# Side-chain changes in a minibinder against an HTH iclR-type domain-containing protein

The target was an HTH iclR-type domain-containing protein from Candidatus Aenigmatarchaeota archaeon.

Target sequence (possibly a single domain): MIISAKMSDPKQVIIDILKKHPEGLTLQKIAQLTNMNRLTATKYVHELIGAGIVYQRKVGVAKLCYLKERYIKLVKEEEVLEKLKKIS

Starting binder sequence: SNEERRMENEVIDYLYFIVALVAKGEISPEVGMENVLEYRRMWLGIGSDFPRAAEDVPRVLAILERMAQ

Modelled complex:
């Protein structure tokens, strides 16, 4: 096939997948959804964490990855909703 | 143990975080339910016993199902 095959920036591919999954993804799921080797996905995710683009948090038995800015916005909105529920 | 209790609290918070995402329209109710079940399979797969989280799963799924209607 001669169409411009995807040699997309691997970091951008991961960013795009995380945009679709604000619920958070494990490294295993990121590798699966991006069709990357697990070690390759881990490398790029760690680079994105170091760049301040990805946030990883432990949730019980798993580590979930998020786009940092979006996660912060979502958590801030949740805190406001919880405060309003206490008032009502 | 204190560590297991903390881990279970984190799981419970995540279940209701999923509910909040669906309520905001960030993910569909169907995606939300799939994630709840997948996360439950994950903790069961490693042998964790999260009884409070397990009790909340049917409640969370019922909420999400109602949102899908």

All structures and binding outcomes here were computed, and none was checked by experiment.

## Helix 1 and the loop after it

The first mutant was E10L, in the binder's first helix. E10 lay against target V59 and hydrogen-bonded to the backbone of target G60. For this binder, E10L was predicted to hinder binding, and the starting sequence remained the working design. Leucine still reached V59, but the hydrogen bond disappeared, as did the contact between binder M7 and target V61. A hydrocarbon side chain cannot pair with a polar backbone group, which probably accounted for the loss.

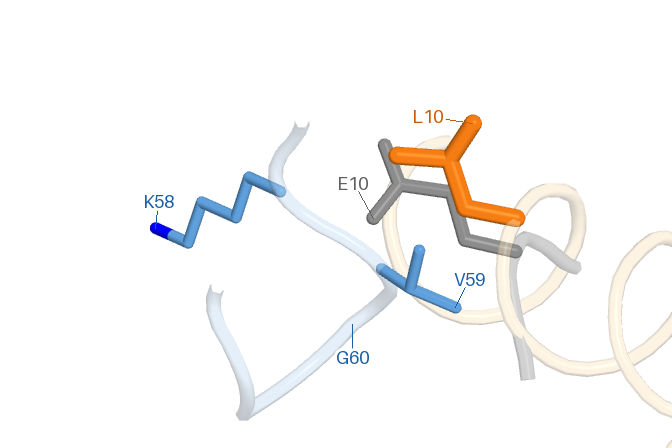
E10L beside target K58, V59 and G60, with the old side chain in gray, the new one in orange and target residues in blue. Dashes in these pictures mark polar contacts in a single prediction; the text goes by what most predictions agree on, which may be fewer bonds.

I27V shortened an isoleucine in the loop after helix 1, where it rested on target P22. Modelled against the target, the variant showed essentially no change in affinity, so I27 stayed. Valine met the same proline, suggesting that isoleucine's extra carbon contributed little.

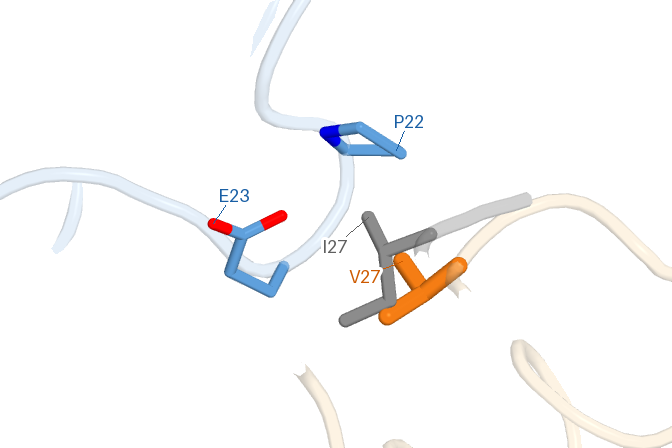
I27V with target P22 and E23.

F17P replaced a helix 1 phenylalanine whose ring sat against target Y66 and Y71. The change rendered the binder far less potent in the prediction and was dropped. No reliable bound arrangement emerged, so there were no new contacts to interpret. Proline removes the aromatic ring and also lacks the backbone NH that a helix relies on, and either effect could have contributed.

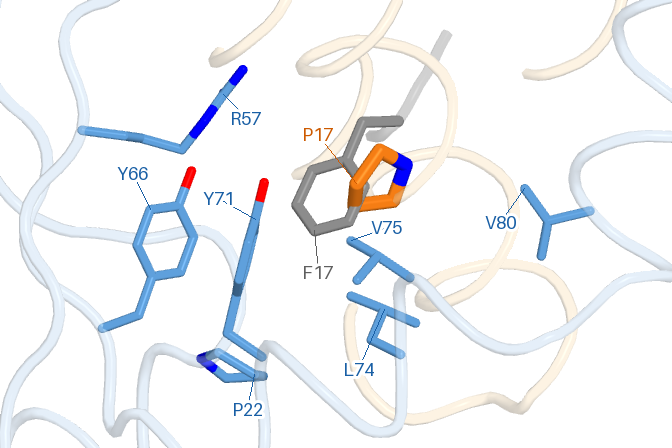
F17P among target residues including R57, Y66, Y71 and L74.

I18L changed the next residue along the helix, an isoleucine in contact with target E23. Relative to the working design, predicted affinity increased greatly, and I18L was carried forward. Leucine only grazed E23. Elsewhere, binder E10, V11 and F17 gained contacts with target K58, V59 and R57, respectively, while binder Y39 lost its hydrogen bond to the V59 backbone.

The leucine's own contacts did not explain so large a gain. Leucine generally suits a helix better than the β-branched isoleucine does, so it may have let helix 1 settle more favorably along the target.

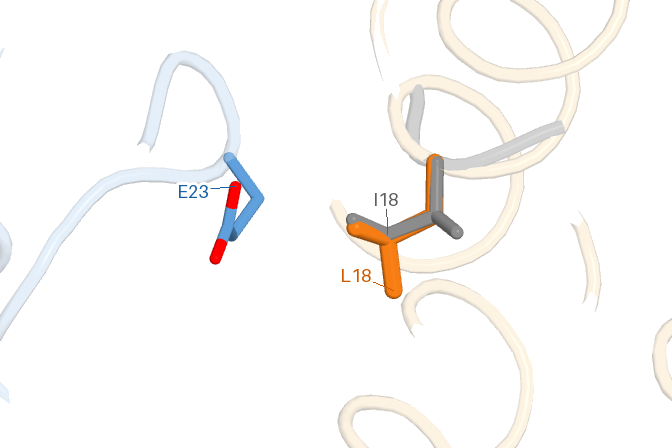
I18L next to target E23.

## The middle of helix 1 and positions off the interface

F17N put a small polar amide in place of the ring, which now touched target R57 as well as Y66 and Y71. This was predicted to hinder binding severely, and F17 was kept. Asparagine found no lasting partner on the target. Binder L21 and E26 both lost target L74, and binder E10 lost target K58. New contacts from binder L18 to target E23 and binder M42 to target A62 evidently did not compensate. Asparagine was probably too short and too polar to cover the two tyrosines.

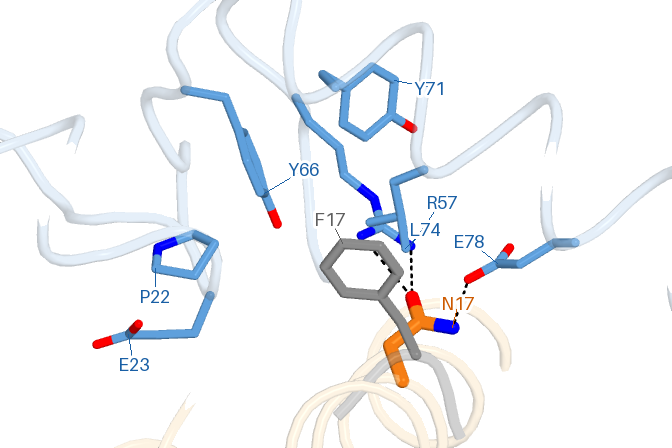
F17N with nearby target residues, including R57, Y66, Y71 and L74.

R6E reversed a charge early in helix 1, at an arginine with no persistent target contact. The computed result for this variant was no appreciable change in affinity, and it was not adopted. Glutamate did not engage the target either, so the position was probably too distant for its charge to matter much.

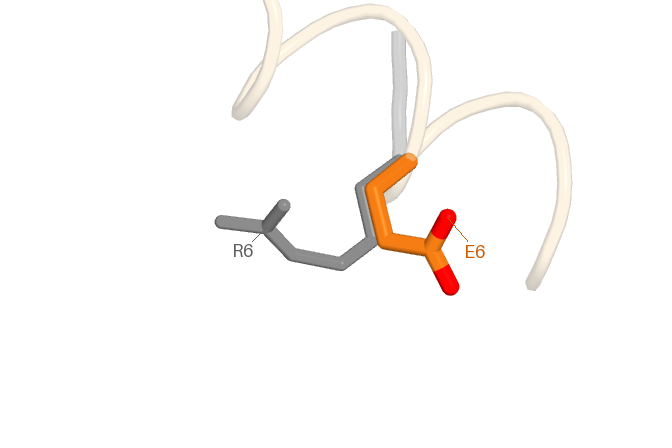
R6E, with no target residue near enough to be drawn.

F17R placed a long, positively charged side chain where phenylalanine met target R57, Y66 and Y71. It left the modelled binder much less potent and was rejected. Arginine hydrogen-bonded to target Y66, lay along target L74 and E78, and formed a salt bridge with E78. Binder L18 regained target E23 and binder Y39 recovered its backbone hydrogen bond, but binder E10, V11 and E26 lost their packing against target K58, V59 and L74, respectively. The new polar interactions were apparently a poor exchange for a nonpolar ring seated against the tyrosines.

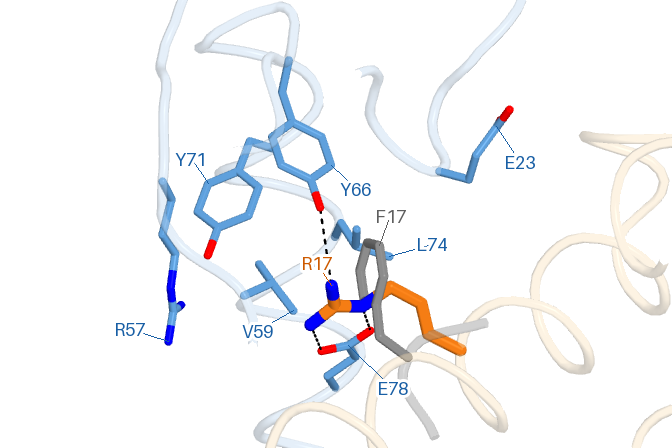
F17R amid target residues including R57, Y66, Y71, L74 and E78.

R66K exchanged one basic residue for another in the binder's third helix, where the arginine had no stable contact with the target. Predicted affinity was maintained, and the working design stayed as it was. Lysine also remained clear of the target, as one would expect of a conservative change away from the interface.

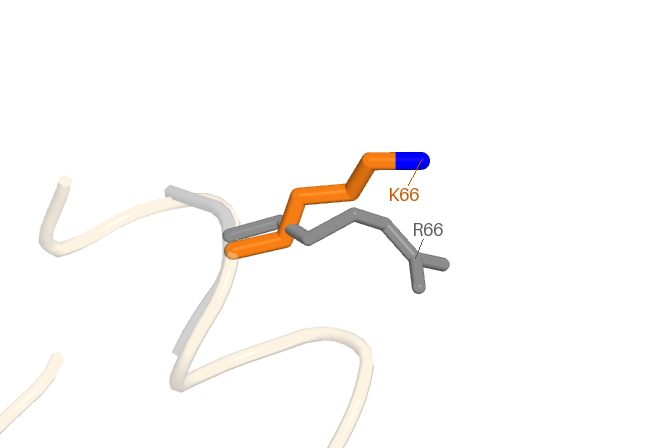
R66K on the binder, with no target residue within drawing range.

## Around target R57 and the P22–E23 loop

D13E added a methylene to a helix 1 aspartate that only brushed target R57. For this binder, the change was predicted to hinder binding, so D13 stayed. Glutamate held no consistent target contact, and binder F17 lost touch with R57. Since the charge was unchanged, geometry was the likelier cause: the shorter acid may have helped keep R57 beside the phenylalanine.

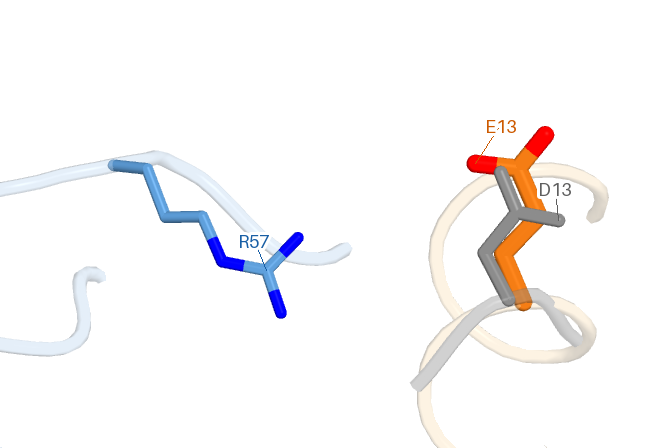
D13E beside target R57.

Y14L replaced a helix 1 tyrosine that covered target V59 and L64 and hydrogen-bonded to the backbone of target E23. Assessed against the target, the variant had about the same predicted affinity and was not taken forward. Leucine kept both hydrophobic contacts but gave up the hydrogen bond, and binder V11 slipped off V59. This suggested that covering the two nonpolar strand residues mattered more here than the hydroxyl did.

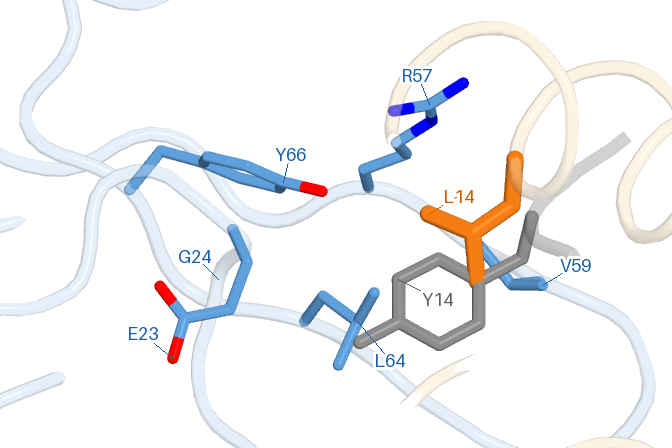
Y14L with target residues including E23, R57, V59 and L64.

F17Y added just a hydroxyl to the ring lying against target R57, Y66 and Y71. It made the binder less potent in the model, and phenylalanine was retained. Tyrosine stayed on Y66 and Y71, but traded R57 for target E23 and hydrogen-bonded to the backbone of target P22. Binder L18 and M42 also picked up target E23 and A62, respectively. Keeping the ring plausibly made this loss smaller than those with proline, asparagine or arginine, while accommodating the hydroxyl may have shifted the ring or cost more in desolvation than the new bond repaid.

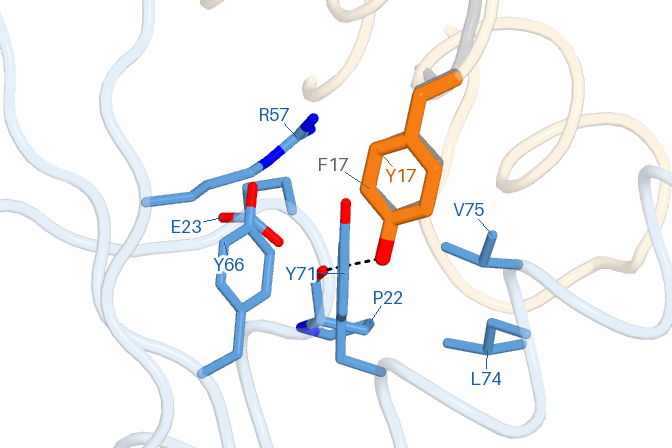
F17Y surrounded by target residues including P22, E23, R57, Y66 and Y71.

I27T introduced a smaller, polar residue at the binder loop position that by then contacted both P22 and E23 of the target. Computed affinity held at about the level of the working design, which kept I27. Threonine only skimmed those two residues, while binder V31 gained a contact with E23. Together with the valine result, this implied that close packing at position 27 was not essential.

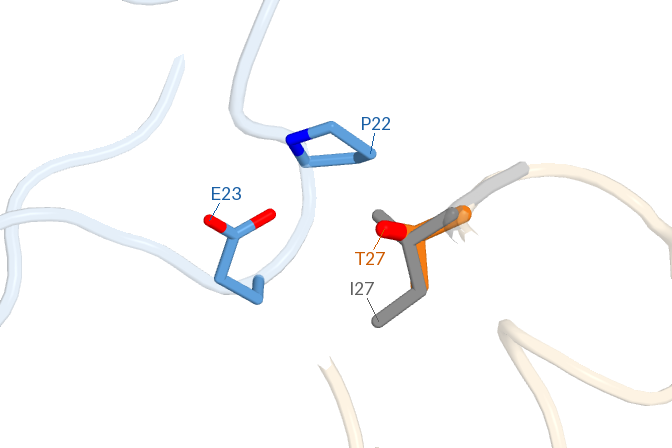
I27T alongside target P22 and E23.

Y14R put a positive charge in place of the tyrosine that spanned target V59, L64 and the E23 backbone. The change was predicted to hinder binding and was set aside. Arginine reproduced all those contacts, including the hydrogen bond, but its surroundings shifted. Binder E10, V11 and F17 lost target K58, V59 and R57, respectively. Meanwhile, binder L18 and W43 gained target E23 and V61, and binder Y39 bonded to the V59 backbone. Because leucine had been tolerated, the likely problem was a charge on a hydrophobic patch, close to the target's own positively charged R57.

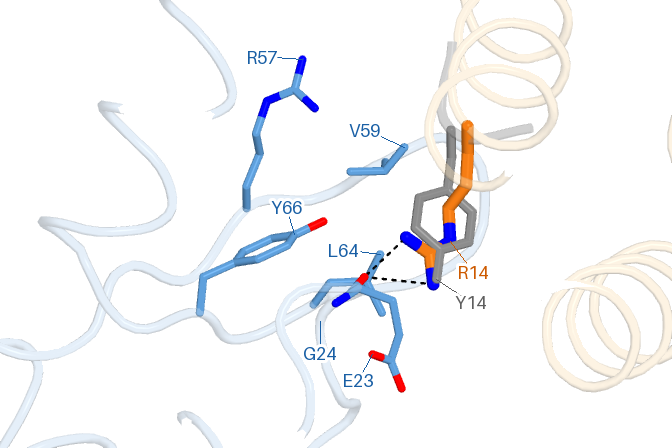
Y14R facing target residues including E23, R57, V59 and L64.

## The target helix from L74 to L81

A20F greatly enlarged a helix 1 alanine that touched only target E78. The variant showed a predicted gain in affinity and joined I18L in the working design. Phenylalanine extended across target L74, E77, E78 and L81, with no contacts lost elsewhere. The ring probably covered helix surface that a methyl group could not reach, made up of the leucines and the nonpolar stems of the glutamates.

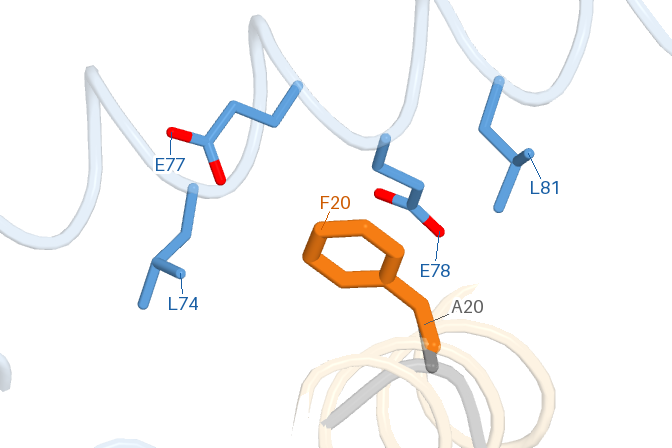
A20F against target L74, E77, E78 and L81.

## The target strands and turn around V59

V11L lengthened a helix 1 valine that leaned on target V59. It rendered the modelled binder neither more nor less potent, so V11 stayed. Leucine made only glancing contact with V59, while binder V31 gained target E23 and binder Y39 lost target A62. The added bulk seemed to offer nothing, and the small shifts elsewhere may have cancelled out.

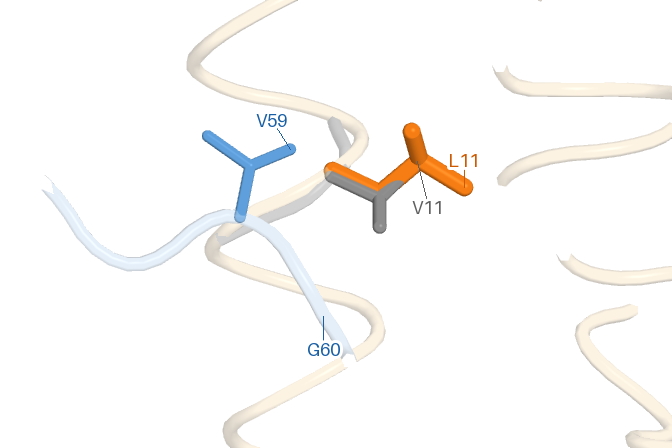
V11L near target V59 and G60.

M7V put a short, branched side chain in place of a helix 1 methionine that lay over G60 and V61 in the target's turn. Predicted affinity decreased relative to the working design, and M7 was kept. Valine scarcely reached G60 and missed V61. Binder E10 and V11 both lost their packing against target V59, although binder L18 regained target E23. Methionine's length and flexibility probably helped hold this end of the helix against the turn.

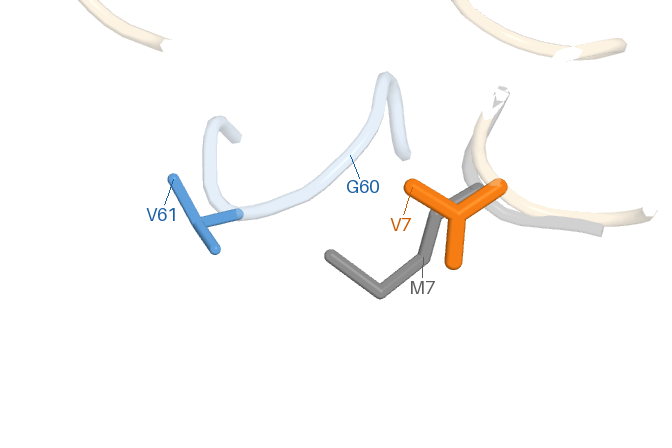
M7V beside target G60 and V61.

Y39I replaced a tyrosine in the binder's second helix that rested against target V59, A62 and L64. For this binder, Y39I was predicted to help binding, and it was adopted. Isoleucine touched only V59. Target R57 switched its contact from binder F17 to binder Y14, and binder V31 gained target E23. The contacts alone did not explain the improvement, though a compact nonpolar residue may have left its neighbors more room to settle.

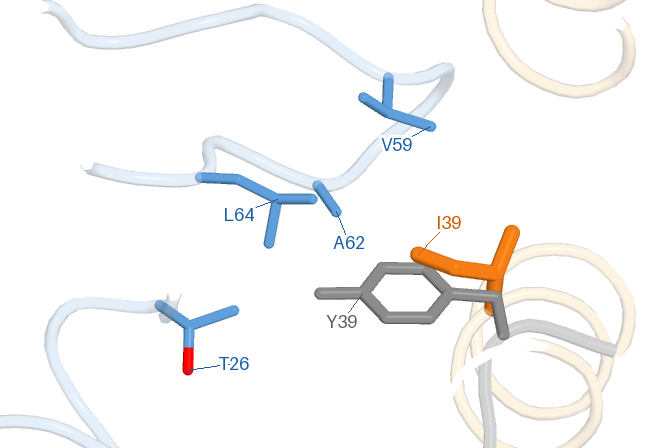
Y39I with target T26, V59, A62 and L64.

## The whole interface

The best design carried I18L+A20F+Y39I. It was predicted to bind far better than the starting sequence, and its interface was modelled with confidence.

Final binder sequence: SNEERRMENEVIDYLYFLVFLVAKGEISPEVGMENVLEIRRMWLGIGSDFPRAAEDVPRVLAILERMAQ

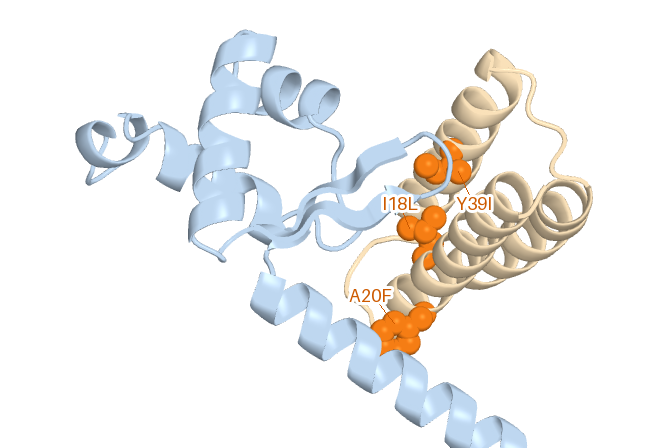
The final complex, with the target in pale blue, the binder in pale orange and the side chains changed by I18L+A20F+Y39I as orange spheres.

The predictions favored a largely nonpolar face on binder helix 1, running from the target's V59–V61 segment, across Y66 and Y71, to L81. Binder position 17 was especially demanding: phenylalanine beat every replacement tried, even tyrosine. The models also preferred leucine to isoleucine at binder position 18, a large aromatic to alanine at 20, and a compact aliphatic residue to tyrosine at 39. At 14, either tyrosine or leucine served to cover target V59 and L64.

Near the target's strands and turn, the predictions favored the reach of binder M7, the backbone hydrogen bond made by binder E10 and the short acid at binder D13. At the other end, binder K24 and E26 formed salt bridges with target E77 and R70, and binder L21 contacted target E23 and L74, though no mutant tested their importance. Binder positions 6, 11, 27 and 66 tolerated the changes tried.

By these predictions, the things to avoid in the binder were proline or polar side chains at 17, a positive charge at 14, a short branched residue at 7, a purely nonpolar one at 10 and a longer acid at 13. Extra hydrogen bonds or a salt bridge at position 17 did not make up for losing the phenylalanine.